Scientist: The target is YdhG-like domain-containing protein: MGKSVHDLLYDIRQLGEMQFRIIEAVRAVTMETIAPLEEEVKYGGILFTSGVQFGGVFAYKEHVSVEFSQGAKLDDRYGLLEGTGKGRRHLKLRSLSDISAKKLAFYLPLALQAARNCA

The starting nanobody, numbered sequentially, is: QVQLVESGGGSAQPGGSLRLSCAVSGSISDLLIMGWFRQAPGKQRELVARIISEPEMTNYADSVKGRFTISRDNGWNTVYLQSNSLKPEDSAVYYCNVFALNLRSGAYVKYWGQGTQVTVSS

Here is the predicted structure of the unmutated complex.
């Protein structure tokens, strides 16, 4: 049993104010673009589920990573996804402006659809 | 303070048109998601149209596809809903909604307008 989202966010804020603000923005964008949304604290981050687990968000010392479980299978027409594995891809966010610059709102519904197609 | 002001509502006959506008003002930027919702008496608020600004992507409720068009003014924080071929079923209070960066708090926030009435009669 992991900690609550609230407790994790407290820890992330101690890591850095920018990481905290970026994670809050990622959560807000995800809630706006994906319904229903369930969040679970695991592996030191927040996992996202909407019928199927499709991604998550993790804070690191110098960036926030948004992970897509089946990112390798979604239409990455802008070439912004990173990662080399057979399934997982991610976006690295270093500022609030990266929410828009890395097109997070575009990728989230596609990531969910890719995860549903593999379920 | 942040304000969303809807305009362009009113009465129309079936088959008519109305153009709704939503002007966003205040310490706000990066309008990432903008949309129009509507609520008729006794019904739940429902999405009518949504636009994601980067990259530009639009979604429409099935009931308005081909009749309604959402758009935005790139230079000014305004979102529009061109509502053509209006039906009595389109009668509702229409609300604009934006998801944008609040410059004072540094956080993305969801904002709602006060609503504008659209009434389509026979």
């Amino acid at each position: 049993m992991g900690k609550s989202v609230h407790d994790l966010l407290y820890d992330i804020r101690q890591l850095g104010e920018m990481q905290f603000r970026i994670i809050e923005a990622v959560r807000a964008v995800t809630m706006e673009t994906i319904a229903p949304l369930e969040e679970e604290v695991k592996y030191g981050g927040i996992l996202f589920t909407s019928g199927v687990q499709f991604g998550g968000v993790f804070a690191y010392k110098e960036h926030v990573s948004v992970e897509f479980s089946q990112g390798a299978k979604l239409d990455d027409r802008y070439g912004l996804l990173e990662g080399t594995g057979k399934g997982r891809r991610h976006l690295k966010l270093r500022s609030l402006s990266d929410i828009s610059a890395k097109k997070l709102a575009f990728y989230l519904p596609l990531a969910l659809q890719a995860a549903r197609n593999c379920a | 303070q942040v304000q969303l002001v809807e305009s362009g509502g009113g009465s129309a006959q079936p088959g008519g048109s109305l153009r709704l506008s939503c002007a966003v003002s205040g310490s706000i930027s990066d309008l990432l998601i903008m949309g129009w919702f509507r609520q008729a008496p006794g019904k739940q608020r429902e999405l009518v149209a949504r636009i994601i600004s980067e990259p530009e992507m639009t979604n429409y409720a099935d009931s308005v596809k081909g009749r309604f068009t959402i758009s935005r003014d790139n230079g000014w924080n305004t979102v529009y809903l061109q509502s053509n071929s209006l039906k009595p079923e389109d009668s509702a209070v229409y609300y604009c909604n934006v998801f944008a960066l609040n410059l004072r708090s540094g956080a993305y926030v969801k904002y709602w307008g006060q609503g504008t009435q659209v009434t389509v009669s026979s």

Colleague: All structures and binding outcomes here are computed predictions, not measurements.

Scientist: Assume the binder takes K110Y. Is binding predicted to drop?

Colleague: Yes, it's predicted to drop sharply. In CDR3, K110 forms a salt bridge with target E32. Tyrosine cannot supply that charge, and no reliable pose emerges. The starting design remains the baseline.

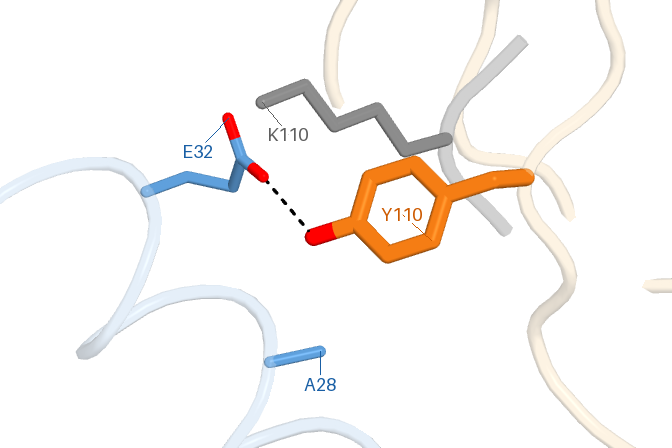
Binder K110Y near target A28 and E32, with the old side chain gray, the new one orange and target residues blue. Only one of the repeated predictions is pictured each time, with dashes for its possible hydrogen bonds; the text follows the consensus of the predictions, so the two can differ.

Scientist: In what direction, if any, would K110V move binding?

Colleague: Downward, in the prediction, with an uncertain pose. Short, neutral valine also cannot form a salt bridge with target E32, which may explain the loss.

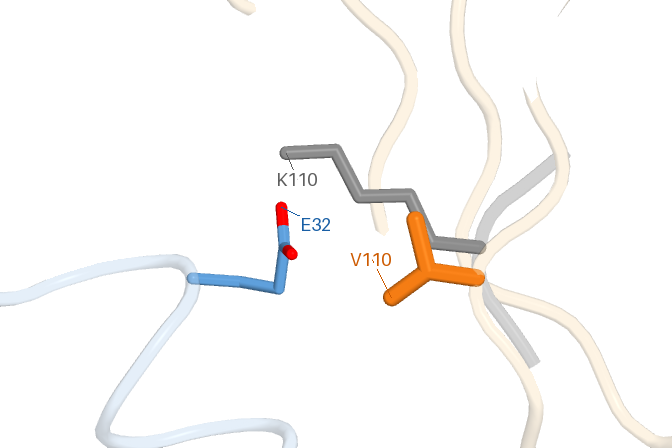
Binder K110V near target E32.

Scientist: What's the likely effect of Y108W?

Colleague: A large predicted loss. This CDR3 tyrosine rests against target A25 and I99. Tryptophan gives no dependable pose, perhaps because its larger ring fits that nonpolar patch poorly.

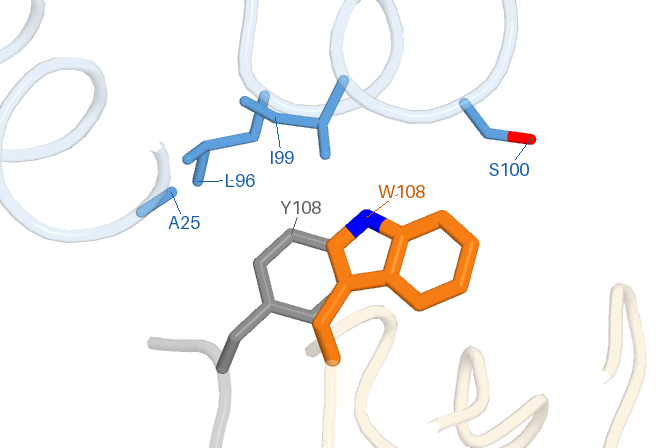
Binder Y108W near target A25, L96, I99 and S100.

Scientist: Suppose E54Q+F99Y+Y108V goes in. Is binding expected to fall?

Colleague: Yes, a steep fall is expected. In CDR2, E54 forms a salt bridge with target K103, while F99 in CDR3 lies against target A28, V29 and E32. The mutations remove a charge, add a hydroxyl and shrink binder Y108. The pose becomes uncertain, and no single change can be blamed.

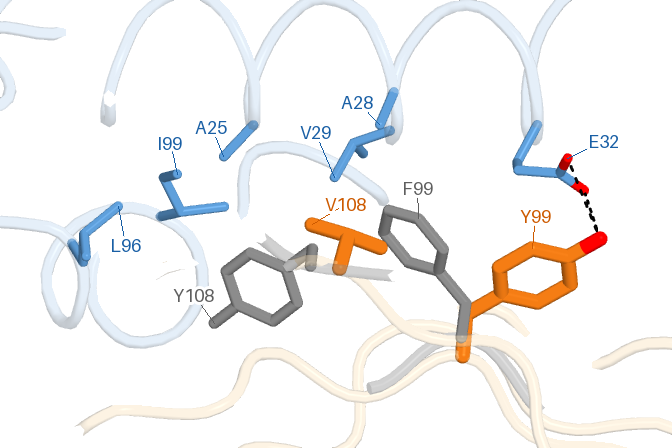
Binder F99Y+Y108V near target A25, A28, V29, E32 and I99.

Scientist: Which way, if any, would L101W move binding?

Colleague: Downward, as modelled. In CDR3, L101 only grazes target L96. Tryptophan packs against it, and binder Y108 gains contact with target V29, so the contacts don't explain the loss.

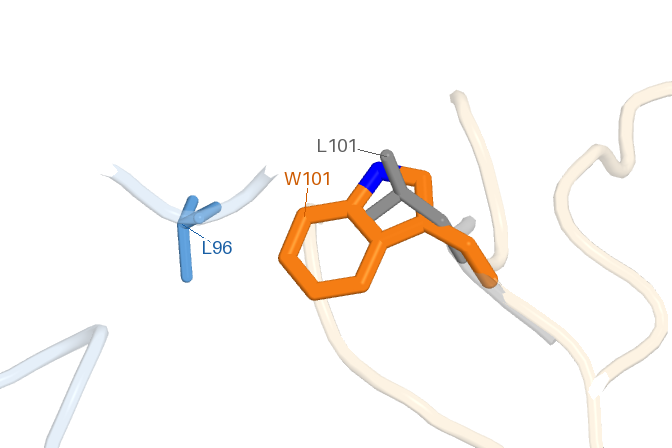
Binder L101W near target L96.

Scientist: What's the likely effect of P55V+M57E+F99R?

Colleague: Much weaker predicted binding. In CDR2, P55 meets target Y78, K103 and F106, and binder M57 also touches that F106. The variant has no clear pose. Charges replacing nonpolar binder M57 and F99 may be costly to bury, though this round isolates neither.

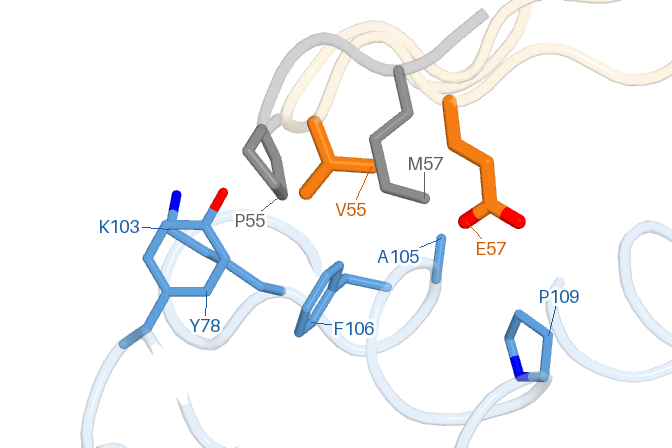
Binder P55V+M57E near target Y78, K103, F106 and P109.

Scientist: Assume K110R is introduced. Is binding predicted to drop?

Colleague: Yes, predicted to drop greatly. Arginine keeps the charge that pairs with target E32, yet gives no reliable pose. Since tyrosine and valine lose too, lysine's shape may matter alongside its charge.

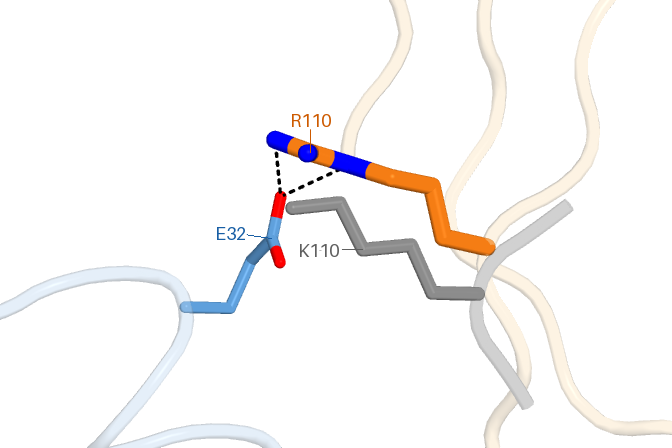
Binder K110R near target E32.

Scientist: In what direction, if any, would F99W move binding?

Colleague: Far downward, by prediction, leaving the pose unresolved. Phenylalanine's site against target A28, V29 and E32 may lack room for a double ring.

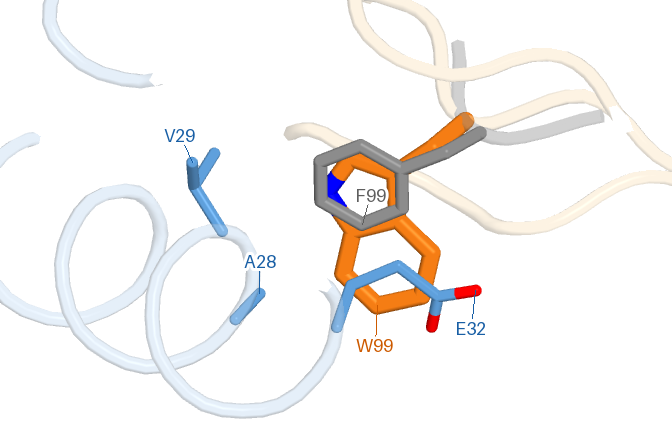
Binder F99W near target A28, V29 and E32.

Scientist: And the likely effect of F99H?

Colleague: A large computed loss, again without a trustworthy pose. Histidine is smaller and more polar. Together with tryptophan's result, that suggests this target helix favors a nonpolar ring of phenylalanine's size.

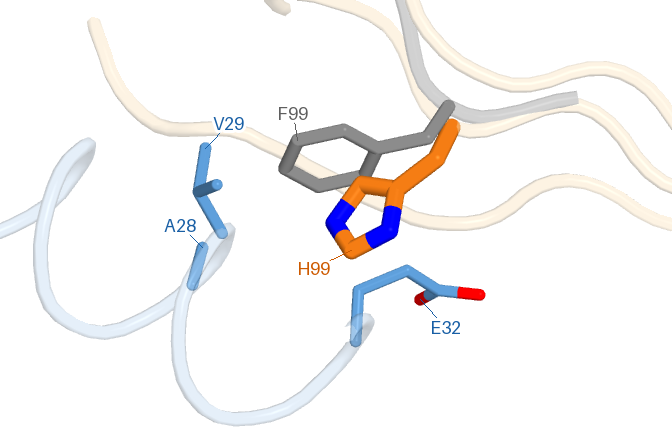
Binder F99H, laid onto the baseline pose, near target A28, V29 and E32.

Scientist: Suppose N97G goes in. Is binding predicted to fall?

Colleague: Yes, it's predicted to fall. Binder N97 has no lasting target contact, so contacts don't explain this. The pose becomes uncertain, possibly because glycine loosens the base of CDR3.

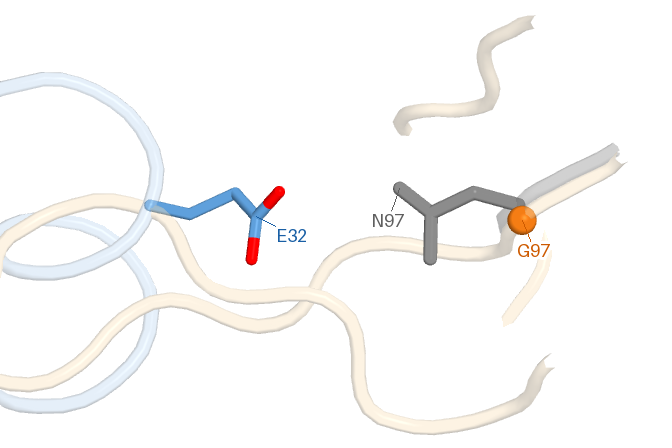
Binder N97G, laid onto the baseline pose, with target E32.

Scientist: Which way, if any, would E54W+N97K+F99Y move binding?

Colleague: Steeply downward, the prediction says, with no settled pose. The binder loses the charge facing target K103, gains one at the base of CDR3 and adds a hydroxyl to the ring against target V29. Any of these could contribute.

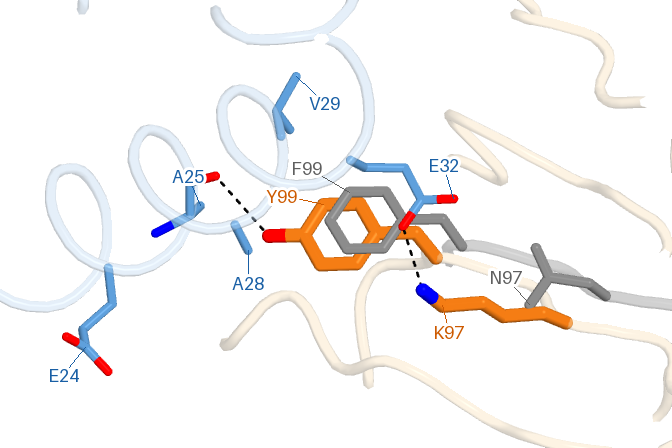
Binder N97K+F99Y near target E24, A28, V29 and E32.

Scientist: What's the likely effect of E56G?

Colleague: A predicted gain, making this the baseline. Neither residue at this CDR2 position holds a target contact. Elsewhere, binder D30 gains packing with target S100, while binder P55 loses it with target K103. Glycine may help indirectly by letting the loop settle differently.

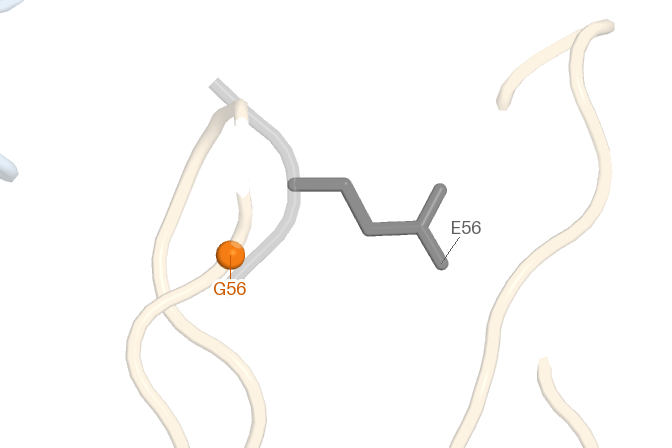
Binder E56G, with no target residue close enough to draw.

Scientist: Assume R50N+M57I+Y108K is added. Is binding predicted to drop?

Colleague: Yes, predicted to drop, so the baseline keeps only E56G. In CDR2, R50 hydrogen-bonds to the backbone of target E32, which asparagine merely brushes. Binder I57 keeps target F106 but loses P109. Binder K108 trades target A25 and I99 for A28 and a salt bridge with E24. The pose shifts, bringing some new contacts but taking binder D30 and L32 off target S100. Apparently the gains don't repay the losses.

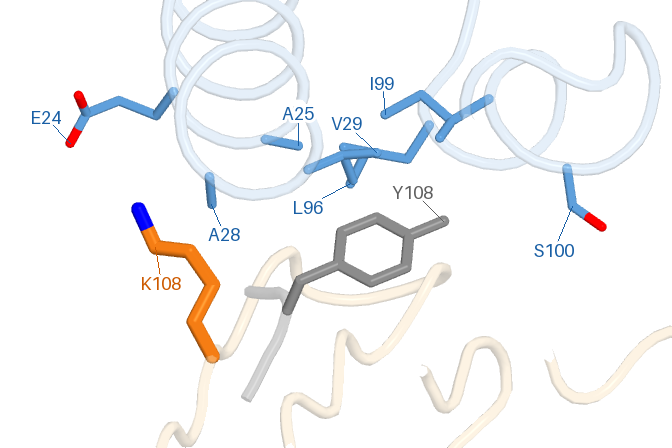
Binder Y108K near target E24, A25, A28 and I99.

Scientist: In what direction, if any, would S53L+P55G+M57F move binding?

Colleague: Upward, as modelled, and all three join the baseline. Binder F57 lies against target F106 and L110, where methionine meets F106 and P109. Binder positions 53 and 55 make little contact before or after. Binder I52, E54 and Y108 gain packing with target T33, K103 and V29, respectively. An aromatic ring plausibly suits the hydrophobic patch, but the credit belongs to the set.

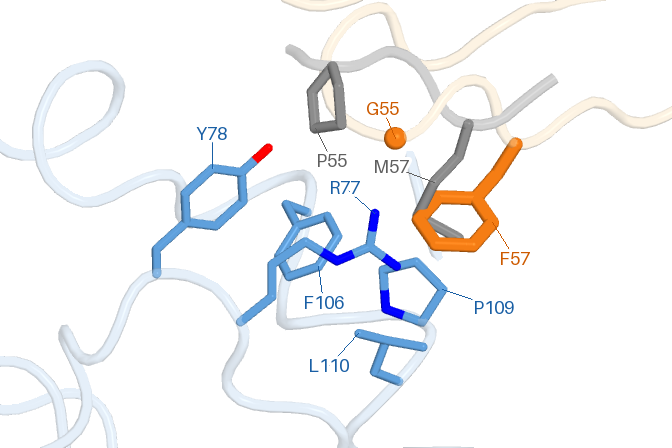
Binder P55G+M57F near target Y78, F106, P109 and L110.

Scientist: What's the likely effect of S105R?

Colleague: A gain in predicted binding, so it enters the baseline. Both residues at this CDR3 position only skim target R21, suggesting an indirect benefit. Binder D30 gains a hydrogen bond to target S97, and binder Y108 gains one to target L96's backbone while losing contact with target V29.

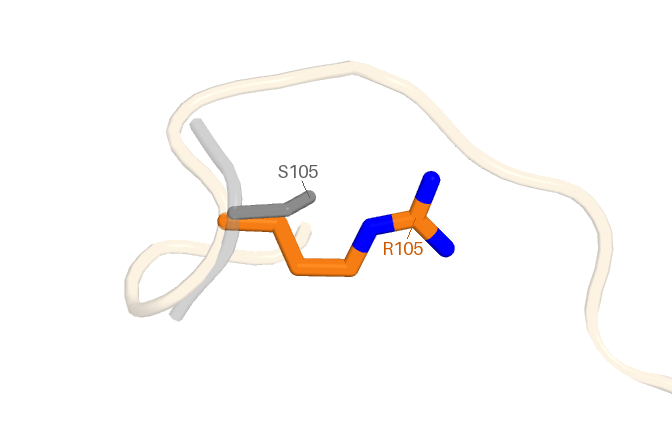
Binder S105R, with no target residue close enough to draw.

Scientist: Suppose E54W goes in alone. Is binding expected to fall?

Colleague: Yes, it's expected to fall, and the baseline stands. Tryptophan still touches target Y78 and K103, but gives up glutamate's hydrogen bond to the former, salt bridge with the latter and packing against target F106. Bulk seems a poor substitute for those polar bonds, despite added packing elsewhere.

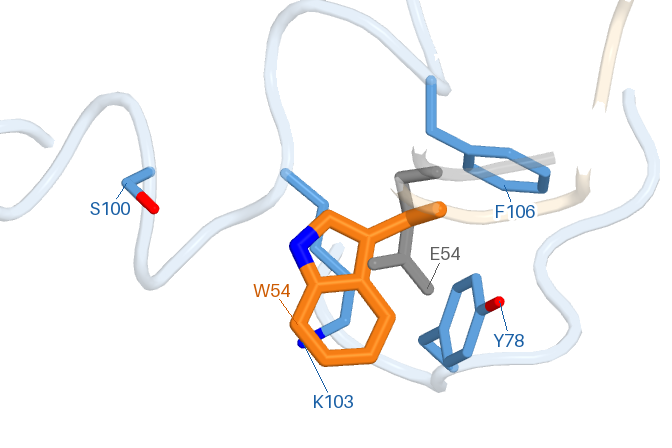
Binder E54W near target Y78, S100, K103 and F106.

Scientist: Which way, if any, would I33V move binding?

Colleague: Neither; predicted binding stays about level, and the baseline keeps I33. Both residues at this CDR1 position rest against target E32, so the extra carbon seems dispensable, although binder D30 loses its hydrogen bond to target S97.

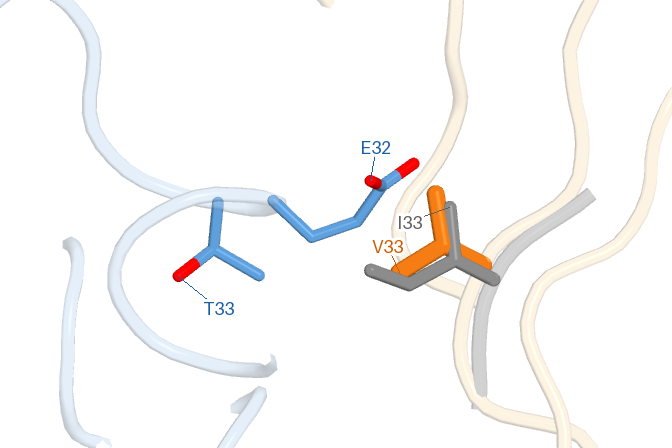
Binder I33V near target E32 and T33.

Scientist: Which design is best overall?

Colleague: The one carrying S53L+P55G+E56G+M57F+S105R, predicted to bind far better than the start, with a confidently modelled interface: QVQLVESGGGSAQPGGSLRLSCAVSGSISDLLIMGWFRQAPGKQRELVARIILEGGFTNYADSVKGRFTISRDNGWNTVYLQSNSLKPEDSAVYYCNVFALNLRRGAYVKYWGQGTQVTVSS

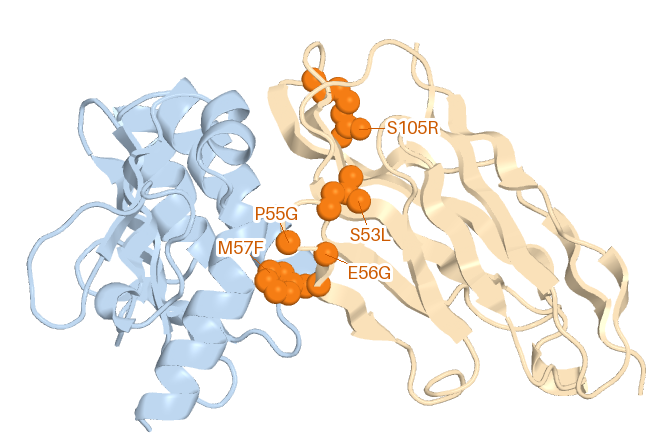
The final complex, with the target pale blue, the binder pale orange and side chains differing from the start as orange spheres.

Scientist: What does this target want from a binder?

Colleague: The predictions favor closely fitted nonpolar packing on its helices, supported by specific salt bridges. In CDR3, that means F99 against target A28, V29 and E32, binder Y108 against target A25 and I99, and binder K110 paired with target E32.

In CDR2, they favor glutamate at 54 for target Y78 and K103, glycine at 56 and, as part of a set, phenylalanine at 57 against target F106 and L110. Binder L32, I52 and L101 add nonpolar packing, D30 and R50 add hydrogen bonds, and position 33 accepts isoleucine or valine. Arginine is favored at binder position 105 despite scant contact.

They disfavor tryptophan at binder positions 54, 99, 101 and 108, histidine at 99, glycine at 97, and every tested replacement for K110, even arginine.